User: My target is interleukin-5 from Notamacropus eugenii: GIATGNPVSRLVTETLSLITAHRTLLIGNGTLRISIPDPQNHPLCIEEIFQGIETLKNQTAEENVVEKIFQNLSSLKGYITAKEKQCGGERRRVEQFLDYLEEFLRTINIEWNTEWTVES

My starting design is an antibody Fv: VH: QVQLVQSGAEVKKPGSSVKVSCKASGYTFTDYGMNWVRQAPGQGLEYLGIILIKFGMRNYNEKFKGRVTITADKSTSTAYMELSSLRSEDTAVYYCARTGIILLVPGDDDDVWGQGTMVTVSS VL: DVVMTQSPLSLPVTLGQPASISCRSSQSLLNPFGNNLLYWFQQRPGQSPRRLIYQASNRDSGVPDRFSGSGSGTDFTLKISRVEAEDVGVYYCMQSLQVRWTFGQGTKLEIK

Predicted starting complex, target first:
């Protein structure tokens, strides 16, 4: 049979919900700085996002939420055409990193917000 | 060297089907999407659809939904486009074209097209 | 569906003179990061399409610098500063903001 579904949109929607629901606690006292990919390089800098998530995980009491975000992003990574690129970015507050991550996820959602058909 | 090589020209009768192949080489086949585009003689480019090969996920232009089927064989690195219930207006050159999957923002070497396959539908 | 409208559809040009092709989309092609997902292709007679410009203004590798793209949102332009004989062909704009590509009607460039 034909199954319809959008695993990308589901992962994006879930991850955005996690960020929104826990945003204040993820930000904490605002002292942590995380490297943010250059927005003009966003399709090529996925690994820098993962490094930022790992930094956040090591510095937050919300370890389980960050781990879930990490797992969802890892699942999304399988959908990205990978070319190894050197990325750099300025270190910014967690709030700014989360804003970047939300825009990244929304960009993916626009590209994938359509009906997909799965056949065997 | 990255390359897409398509099957040869076809002459078909109305009401029949055609299946065009597109063999990829020089890159990891499952890391990319494969698009199909056609061009009727003297006319512009018309999009048919895409397969995301790693996942077997397809999206079709609504104009062709129900008549077009896009598939891929990972073991041979070959994508296929099948168009059924052929009519004379389906006479066209059919192209395969590679693209990135998420954040479809091609870089300087992501633009790869096959050479085209002429399909002629005549009685 | 995003509709792409090109003008002119026929463009006779004298060798060495500039050429300009307009493309308009029915909706903004900006993504959340501010990138314009608009692409220009050249198709020489008897050949497959070749991408010239990605994201509105970036030249692909190997594309001569006489080709330039500009514009944002819904209005875009491809310019050739000095047309050469090998520039004969049909030029298409295309959007890929969504997964389904849509093309302009094409602009046939000819040497007059």
């Amino acid at each position: 049979g034909i199954a319809t579904g959008n695993p990308v949109s589901r992962l994006v929607t879930e991850t955005l919900s996690l960020i929104t629901a826990h945003r204040t606690l993820l930000i904490g006292n605002g002292t942590l700085r995380i490297s943010i990919p250059d927005p003009q390089n966003h399709p090529l800098c996925i690994e820098e996002i993962f490094q930022g998530i790992e930094t956040l995980k090591n510095q937050t009491a919300e370890e389980n939420v960050v781990e879930k975000i990490f797992q969802n992003l890892s699942s999304l990574k399988g959908y990205i055409t990978a070319k190894e690129k050197q990325c750099g970015g300025e270190r910014r507050r967690v709030e700014q990193f989360l804003d970047y991550l939300e825009e990244f996820l929304r960009t993916i959602n626009i590209e994938w917000n359509t009906e997909w058909t799965v056949e065997s | 060297q990255v390359q897409l090589v398509q099957s040869g020209a076809e002459v078909k009768k109305p009401g029949s089907s055609v299946k065009v192949s597109c063999k990829a080489s020089g890159y990891t086949f499952t890391d990319y999407g494969m698009n199909w585009v056609r061009q009727a003689p003297g006319q512009g480019l018309e999009y048919l659809g895409i397969i995301l090969i790693k996942f077997g996920m397809r999206n079709y232009n609504e104009k062709f939904k129900g008549r077009v089927t896009i598939t891929a064989d990972k073991s041979t690195s070959t994508a296929y486009m099948e168009l059924s219930s052929l009519r004379s207006e389906d006479t066209a050159v059919y192209y395969c074209a590679r693209t990135g999957i998420i954040l479809l923002v091609p870089g300087d070497d992501d633009d790869v097209w096959g050479q085209g396959t002429m399909v002629t539908v005549s009685s | 569906d995003v509709v792409m409208t090109q003008s002119p559809l026929s463009l006779p040009v004298t060798l060495g003179q500039p050429a300009s092709i307009s493309c308009r989309s029915s909706q903004s092609l900006l993504n959340p990061f501010g990138n314009n997902l608009l692409y220009w292709f050249q198709q020489r007679p008897g050949q497959s399409p070749r991408r010239l410009i990605y994201q509105a203004s970036n030249r692909d590798s190997g594309v001569p610098d006489r080709f330039s793209g500009s514009g944002s949102g819904t209005d875009f332009t491809l310019k050739i500063s000095r047309v050469e004989a090998e520039d004969v062909g049909v030029y298409y704009c295309m959007q890929s903001l969504q997964v389904r590509w849509t093309f302009g009607q094409g602009t046939k460039l000819e040497i007059k």

How does it sit on the target?

Advisor: All structures here come from a model, and all effects on binding are predicted from them, not measured. Numbering runs sequentially along each chain.

In CDR-H2, heavy Ile50, Leu52 and Met57 gather around target Trp116, while heavy Arg58 pairs backbones with target Thr117. In CDR-H3, heavy Ile101 and Ile102 meet target Trp112, and heavy Leu103 lies against target Ile108 and Glu111. Light Phe33 covers a helical patch including target Tyr100, Glu103, Phe104 and Thr107.

User: What happens with heavy leucine 52 to alanine, heavy lysine 54 to isoleucine and heavy isoleucine 102 to leucine?

Advisor: Predicted binding is weaker, so the starting design remains the incumbent. Heavy Ala52 still meets target Trp112 and Trp116, and heavy Ile54 and Leu102 reach target Tyr79, but heavy Asp31 loses its backbone hydrogen bond to target Thr81. Alanine may underfill the space beside the tryptophans, though this round cannot separate the mutations.

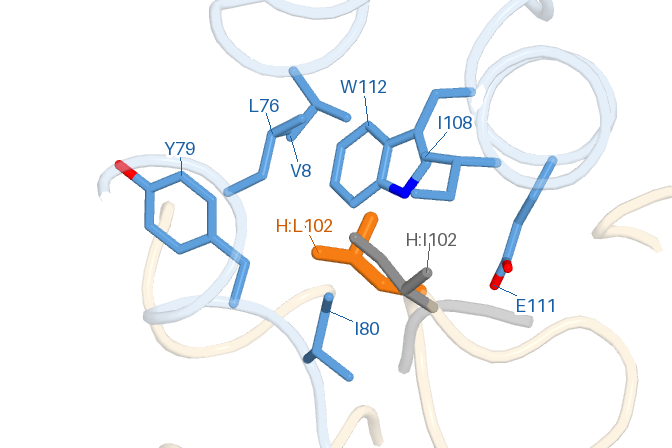
Heavy isoleucine 102 (gray) to leucine (orange), with target residues including Val8, Tyr79, Ile80 and Trp112 in blue. Each close-up shows one of several predicted models, with close polar atoms joined by dashes; the text goes by what most predictions agree on, which may be fewer bonds.

User: What about heavy leucine 52 to valine, heavy arginine 58 to alanine and light asparagine 31 to leucine?

Advisor: Computed binding goes up, and this becomes the incumbent. Heavy Val52 stays against both target tryptophans. Heavy Ala58 gives up a salt bridge to target Glu119 but keeps the backbone pairing, and heavy Gly56 and Tyr60 now hydrogen-bond to that glutamate. Light Leu31 retains target Thr107 and adds target Ile110, a suitable nonpolar partner. Any of these changes could contribute.

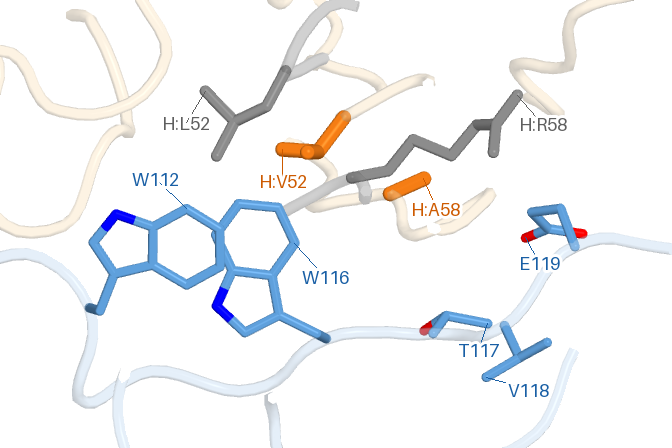
Heavy arginine 58 to alanine and heavy leucine 52 to valine, with target Trp112, Trp116, Thr117 and Glu119.

User: How does heavy aspartate 108 to tyrosine fare?

Advisor: It is predicted to be neutral and is not kept. The aspartate only grazes target Lys83, whereas the tyrosine rests on target Leu44. Lost CDR-H2 contacts with the target tryptophans may offset that gain.

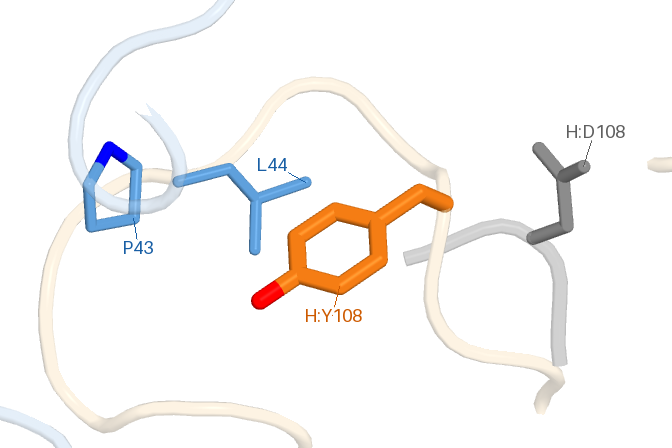
Heavy aspartate 108 to tyrosine near target Pro43 and Leu44, with the old binder overlaid on the new pose.

User: And heavy lysine 54 to glutamate, heavy isoleucine 101 to proline and heavy proline 106 to alanine?

Advisor: Computed binding is about the same, so the incumbent stays. The pose shifts, and heavy Glu54 lacks the lysine's hydrogen bond to the target Gly78 backbone. Heavy position 101 leaves target Tyr79 and Trp112 for target Lys83, while heavy position 106 has no stable contact either way. Heavy Leu103 picks up both target tryptophans, perhaps compensating.

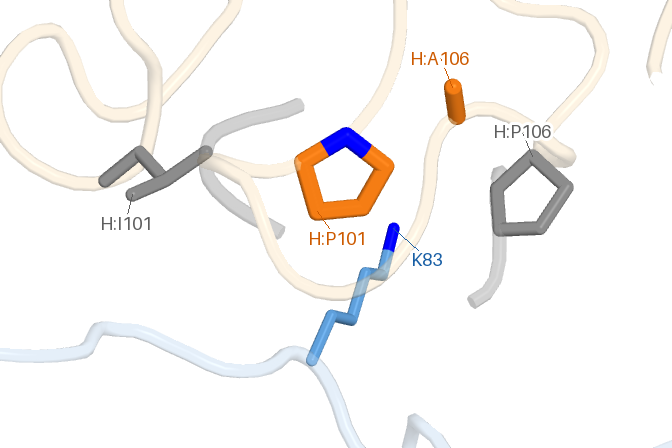
Heavy isoleucine 101 to proline and heavy proline 106 to alanine, overlaid in the new pose with target Lys83.

User: What does heavy isoleucine 101 to proline do alone?

Advisor: Predicted binding is probably weaker, and the mutation is dropped. Proline sits by target Thr81 and Ala82 instead of the rings of target Tyr79 and Trp112. Losing that hydrophobic contact may cost something, although the previous round suggests the loss can be absorbed.

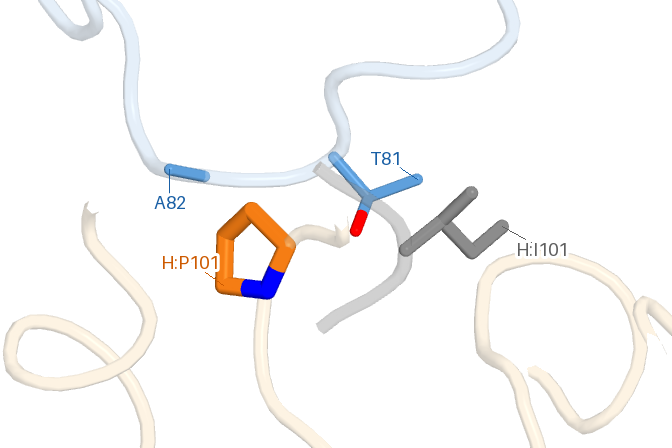
Heavy isoleucine 101 to proline, overlaid in the new pose beside target Thr81 and Ala82.

User: What about heavy valine 52 to phenylalanine, heavy asparagine 59 to leucine and heavy isoleucine 102 to tyrosine?

Advisor: Predicted binding is far weaker, and the incumbent stands. No reliable pose emerges, so the new contacts are unknown. Bulky rings might crowd the places where heavy Val52 meets the target tryptophans and heavy Ile102 meets target Tyr79, Ile80 and Ile108. A leucine side chain also cannot replace heavy Asn59's hydrogen bond to the target Glu115 backbone. No single mutation can be blamed.

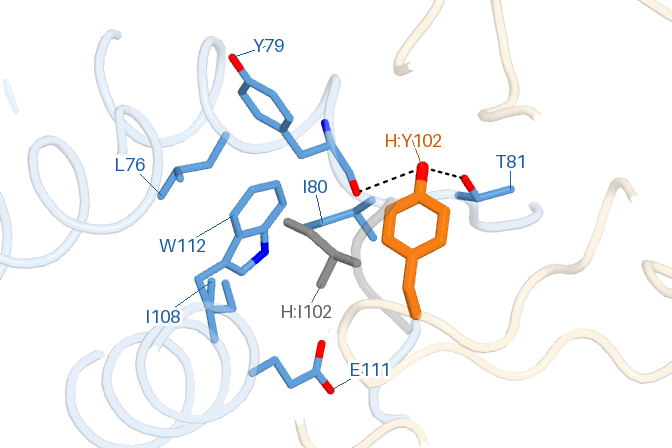
Heavy isoleucine 102 to tyrosine, with target Tyr79, Ile80, Ile108 and Trp112.

User: And heavy leucine 104 to asparagine?

Advisor: Computed binding hardly moves, so leucine stays. It lies against target Thr107 and Ile108, whereas asparagine turns to target Pro43 and Leu44, hydrogen-bonding to the proline's backbone. The exchange appears roughly even.

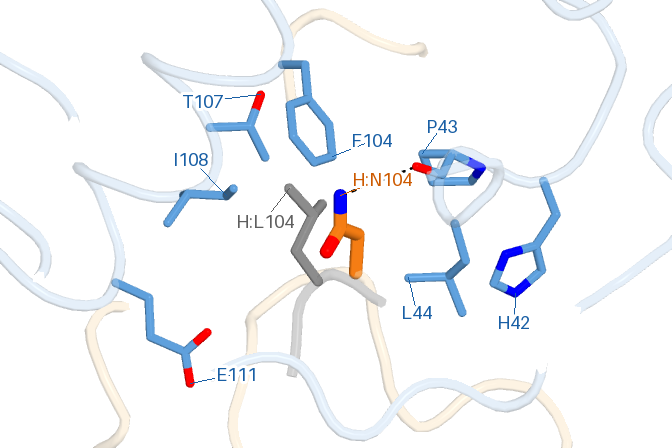
Heavy leucine 104 to asparagine, with target Pro43, Leu44, Thr107 and Ile108.

User: How about light phenylalanine 33 to histidine?

Advisor: This is predicted to be deleterious and is discarded. Histidine keeps target Tyr100 and Glu103 but trades target Phe104 and Thr107 for target Pro39 and His42. Some CDR-H2 contacts also disappear. The smaller, more polar ring plausibly suits this aromatic patch less well.

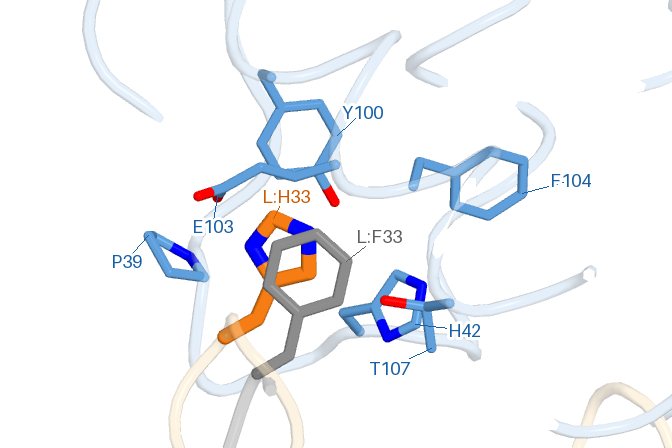
Light phenylalanine 33 to histidine, with target His42, Tyr100, Glu103 and Phe104.

User: What does heavy isoleucine 102 to leucine do by itself?

Advisor: It matches the incumbent in silico and is not adopted. Both isomers contact target Tyr79, Ile80 and Ile108, and leucine adds target Trp112. This hints that the first round's decline involves its other mutations, though the background differs.

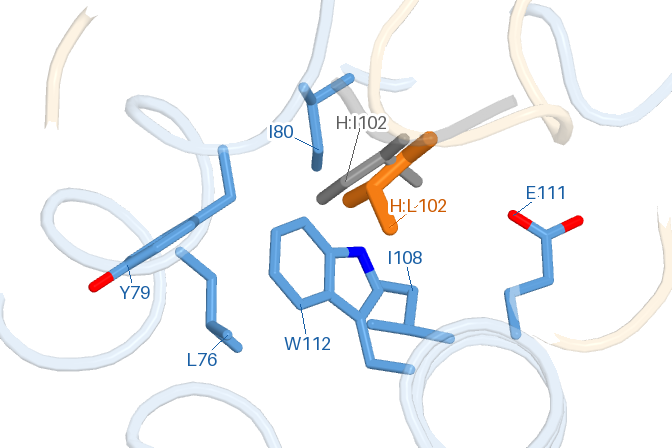
Heavy isoleucine 102 to leucine among target Tyr79, Ile80, Ile108 and Trp112.

User: And light valine 99 to lysine?

Advisor: Predicted binding is slightly stronger, making this the incumbent. Valine touches target Trp116. Lysine keeps that contact, reaches target Trp112, and forms a salt bridge and a backbone hydrogen bond with target Glu111. Its long hydrocarbon stem and charged tip seem suited to aromatic rings beside an acid.

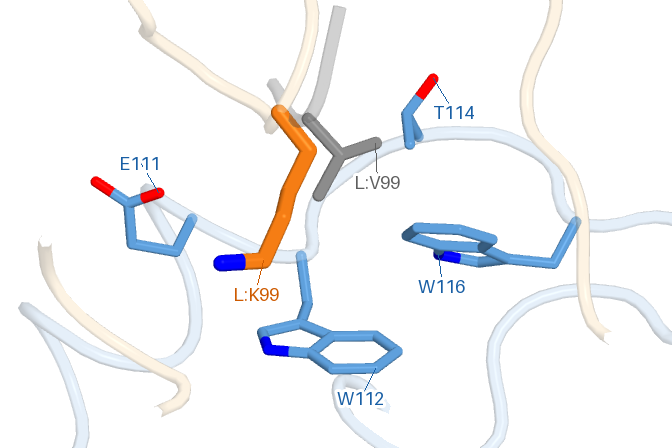
Light valine 99 to lysine, with target Glu111, Trp112 and Trp116.

User: What about heavy glycine 56 to histidine, light phenylalanine 33 to leucine and light serine 96 to tyrosine?

Advisor: The set is predicted to be neutral and is left out. Heavy His56 preserves the backbone bond to target Glu119, and light Tyr96, like the serine, only skims target Glu111. Light Leu33 still covers target Tyr100 and Phe104, suggesting that nonpolar character matters more there than a ring.

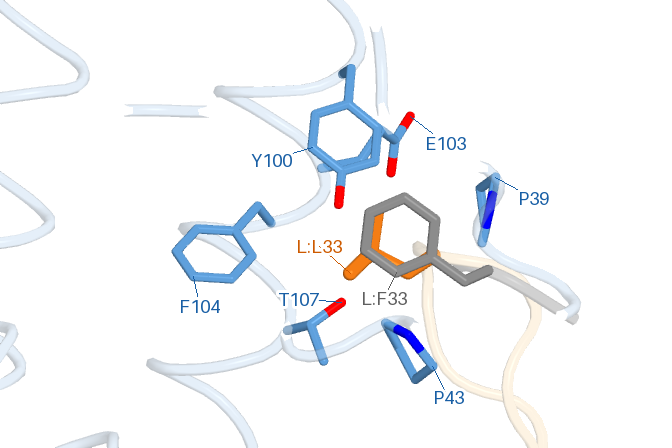
Light phenylalanine 33 to leucine, with target Tyr100, Glu103, Phe104 and Thr107.

User: How do heavy valine 105 to leucine, heavy proline 106 to alanine and light arginine 100 to proline fare?

Advisor: They underperform in silico, so the incumbent holds. Heavy Leu105 engages target Pro43 and Ile80, where valine makes only marginal contacts, and heavy Ala106 brushes target Leu44. Light Pro100 loses the arginine's faint touch on target Thr114. The pose shifts, and light Pro32 leaves target Thr107 and Ile110. That rearrangement may outweigh the gains.

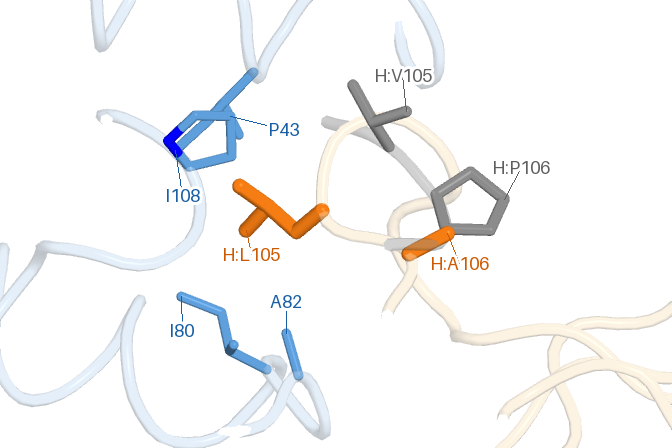
Heavy valine 105 to leucine and heavy proline 106 to alanine, overlaid in the new pose with target Pro43 and Ile80.

User: And heavy leucine 103 to aspartate?

Advisor: Predicted binding is essentially unchanged, and leucine stays. In the incumbent it only grazes target Ile80 and Glu111. Aspartate makes a backbone hydrogen bond to that glutamate but brings like charges together, effects that may cancel.

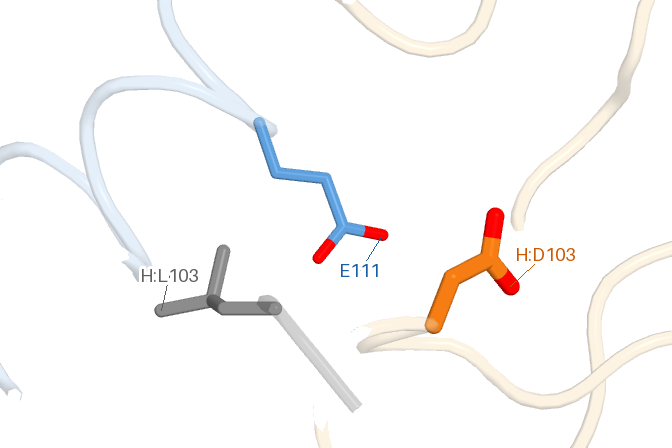
Heavy leucine 103 to aspartate, overlaid in the new pose beside target Glu111.

User: What about heavy glycine 100 to proline, heavy valine 105 to leucine, heavy proline 106 to alanine and light aspartate 60 to alanine?

Advisor: Computed binding stays level, and none is kept. Heavy Pro100 gains target Ala82, and heavy Leu105 nestles among target Pro43, Leu44, Ile46 and Ile80. The alanines make little or no contact. Hydrogen bonds lost from heavy Lys54 and light Gln98 may balance the added packing.

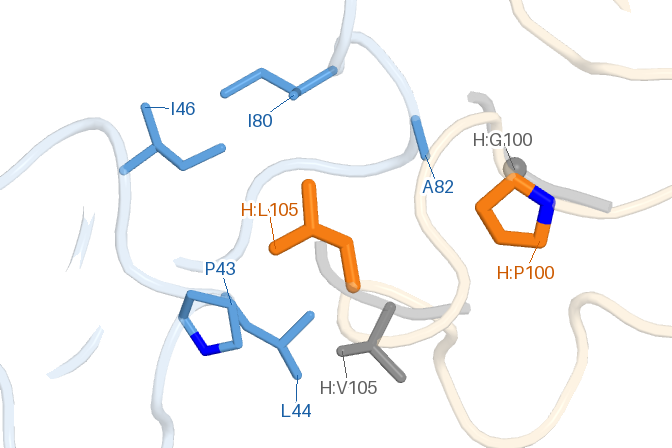
Heavy valine 105 to leucine and heavy glycine 100 to proline, overlaid in the new pose with target Leu44, Ile80 and Ala82.

User: And heavy alanine 58 to arginine, heavy isoleucine 102 to leucine, heavy valine 105 to isoleucine and light arginine 100 to proline?

Advisor: Together they are predicted to be neutral, leaving the incumbent in place. In a shifted pose, heavy Arg58 touches target Glu119 without its original salt bridge. Heavy Leu102 reaches target Trp116 and heavy Ile105 meets target His42, Leu44 and Ala82, both replacing glancing contacts. Light Pro100 has no stable partner and light Pro32 again loses contacts, possibly cancelling the gains.

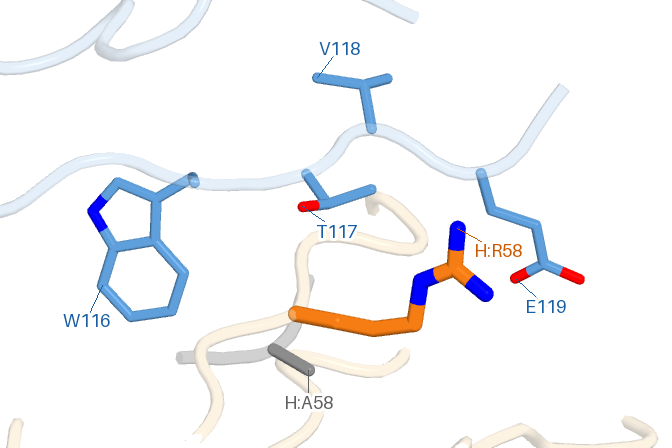
Heavy alanine 58 to arginine, with target Trp116, Thr117 and Glu119.

User: What comes of heavy alanine 58 to asparagine, heavy isoleucine 102 to serine, heavy leucine 103 to isoleucine and heavy aspartate 109 to glutamine?

Advisor: The variant ties in silico and is set aside. Heavy Asn58 keeps the backbone pairing with target Thr117. Heavy Ser102 and Ile103 gain backbone hydrogen bonds to target Glu111, while heavy Gln109 forfeits a salt bridge to target Lys83, apparently an even trade.

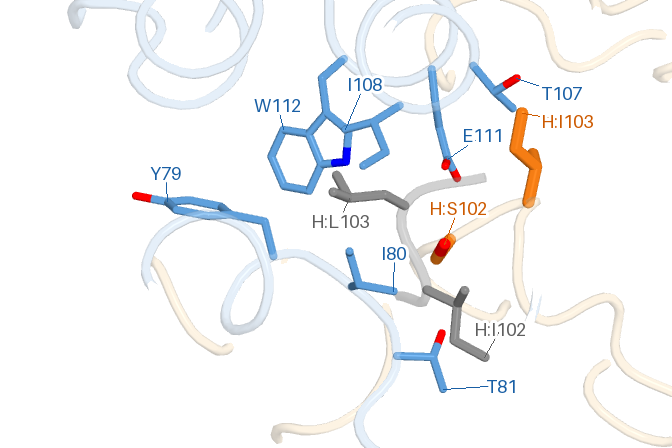
Heavy isoleucine 102 to serine and heavy leucine 103 to isoleucine, with target Ile80, Thr81, Thr107 and Glu111.

User: How about heavy lysine 54 to isoleucine, heavy valine 105 to leucine, heavy proline 106 to alanine and light leucine 30 to valine?

Advisor: This design is predicted to bind more tightly and becomes the incumbent. Heavy Leu105 replaces valine's glancing contacts by settling against target Leu44 and Ile80 and pairing backbones with target Ala82. Heavy Ile54 loses the bond to target Gly78, but neighbouring heavy Phe55 gains target Pro7 and Val8. Heavy Ala106 and light Val30 make little or no contact. The same mutations at heavy 105 and 106 appear in earlier rounds without benefit, so the gain seems to depend on the combination.

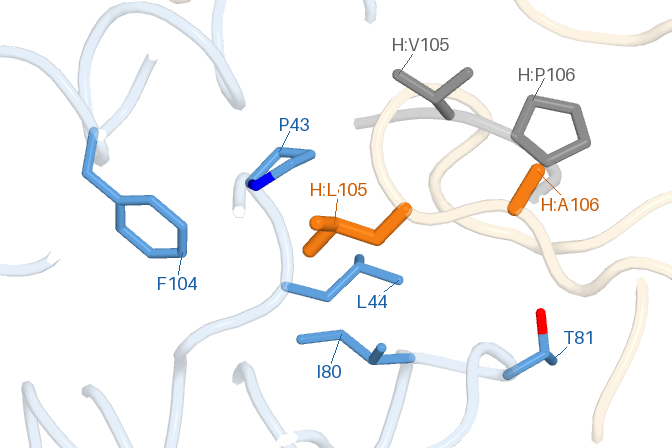
Heavy valine 105 to leucine and heavy proline 106 to alanine, overlaid in the new pose with target Leu44, Ile80 and Thr81.

User: And heavy alanine 106 to tryptophan, heavy aspartate 110 to threonine and light lysine 99 to asparagine?

Advisor: Computed binding is about unchanged, so the incumbent remains. Heavy Trp106 reaches target His42, Pro43 and Thr107, which alanine does not. That may compensate for heavy Thr110 losing a hydrogen bond to target Thr81, and for light Asn99 losing target Glu111 and Trp112.

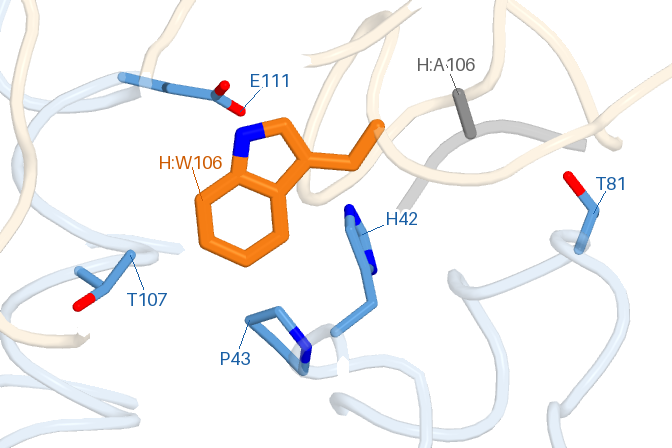
Heavy alanine 106 to tryptophan, with target His42, Pro43 and Thr107.

User: Which design comes out best overall?

Advisor: The current incumbent, whose predicted binding is far stronger than the starting design's: VH: QVQLVQSGAEVKKPGSSVKVSCKASGYTFTDYGMNWVRQAPGQGLEYLGIIVIIFGMANYNEKFKGRVTITADKSTSTAYMELSSLRSEDTAVYYCARTGIILLLAGDDDDVWGQGTMVTVSS VL: DVVMTQSPLSLPVTLGQPASISCRSSQSLVLPFGNNLLYWFQQRPGQSPRRLIYQASNRDSGVPDRFSGSGSGTDFTLKISRVEAEDVGVYYCMQSLQKRWTFGQGTKLEIK

It carries heavy Val52, Ile54, Ala58, Leu105 and Ala106, plus light Val30, Leu31 and Lys99, and its interface is modelled with confidence.

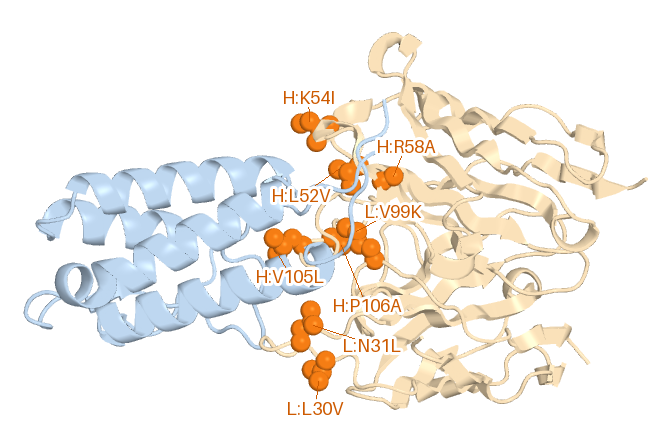
The final complex, with the target pale blue, the binder pale orange and side chains that differ from the start as orange spheres.

User: So what does this target want from a binder?

Advisor: The predictions favor nonpolar side chains over its hydrophobic patches. Heavy Ile50, Val52, Phe55, Met57, Ile101 and Ile102 cover the region around target Tyr79, Trp112 and Trp116. Light Leu31 and Phe33 cover the helix from target Tyr100 to Ile110, and heavy Leu105, in the right combination, spans target Leu44 and Ile80. Light Lys99 adds a small predicted gain beside target Glu111.

They also favor keeping the hydrogen bonds from heavy positions 56, 58, 59 and 60 to the target stretch from Glu115 to Glu119. Heavy 56 and 58 bond through their backbones, which may explain why they accept different side chains.

The modelling argues against histidine at light 33 and, less firmly, proline at heavy 101. Large rings at heavy 52 and 102 together with leucine at heavy 59 fare worst. Alanine at heavy 52 and proline at light 100 warrant caution, though neither is tested alone. Extra contacts often come with losses elsewhere, so the predictions favor mutations that suit the interface as a whole.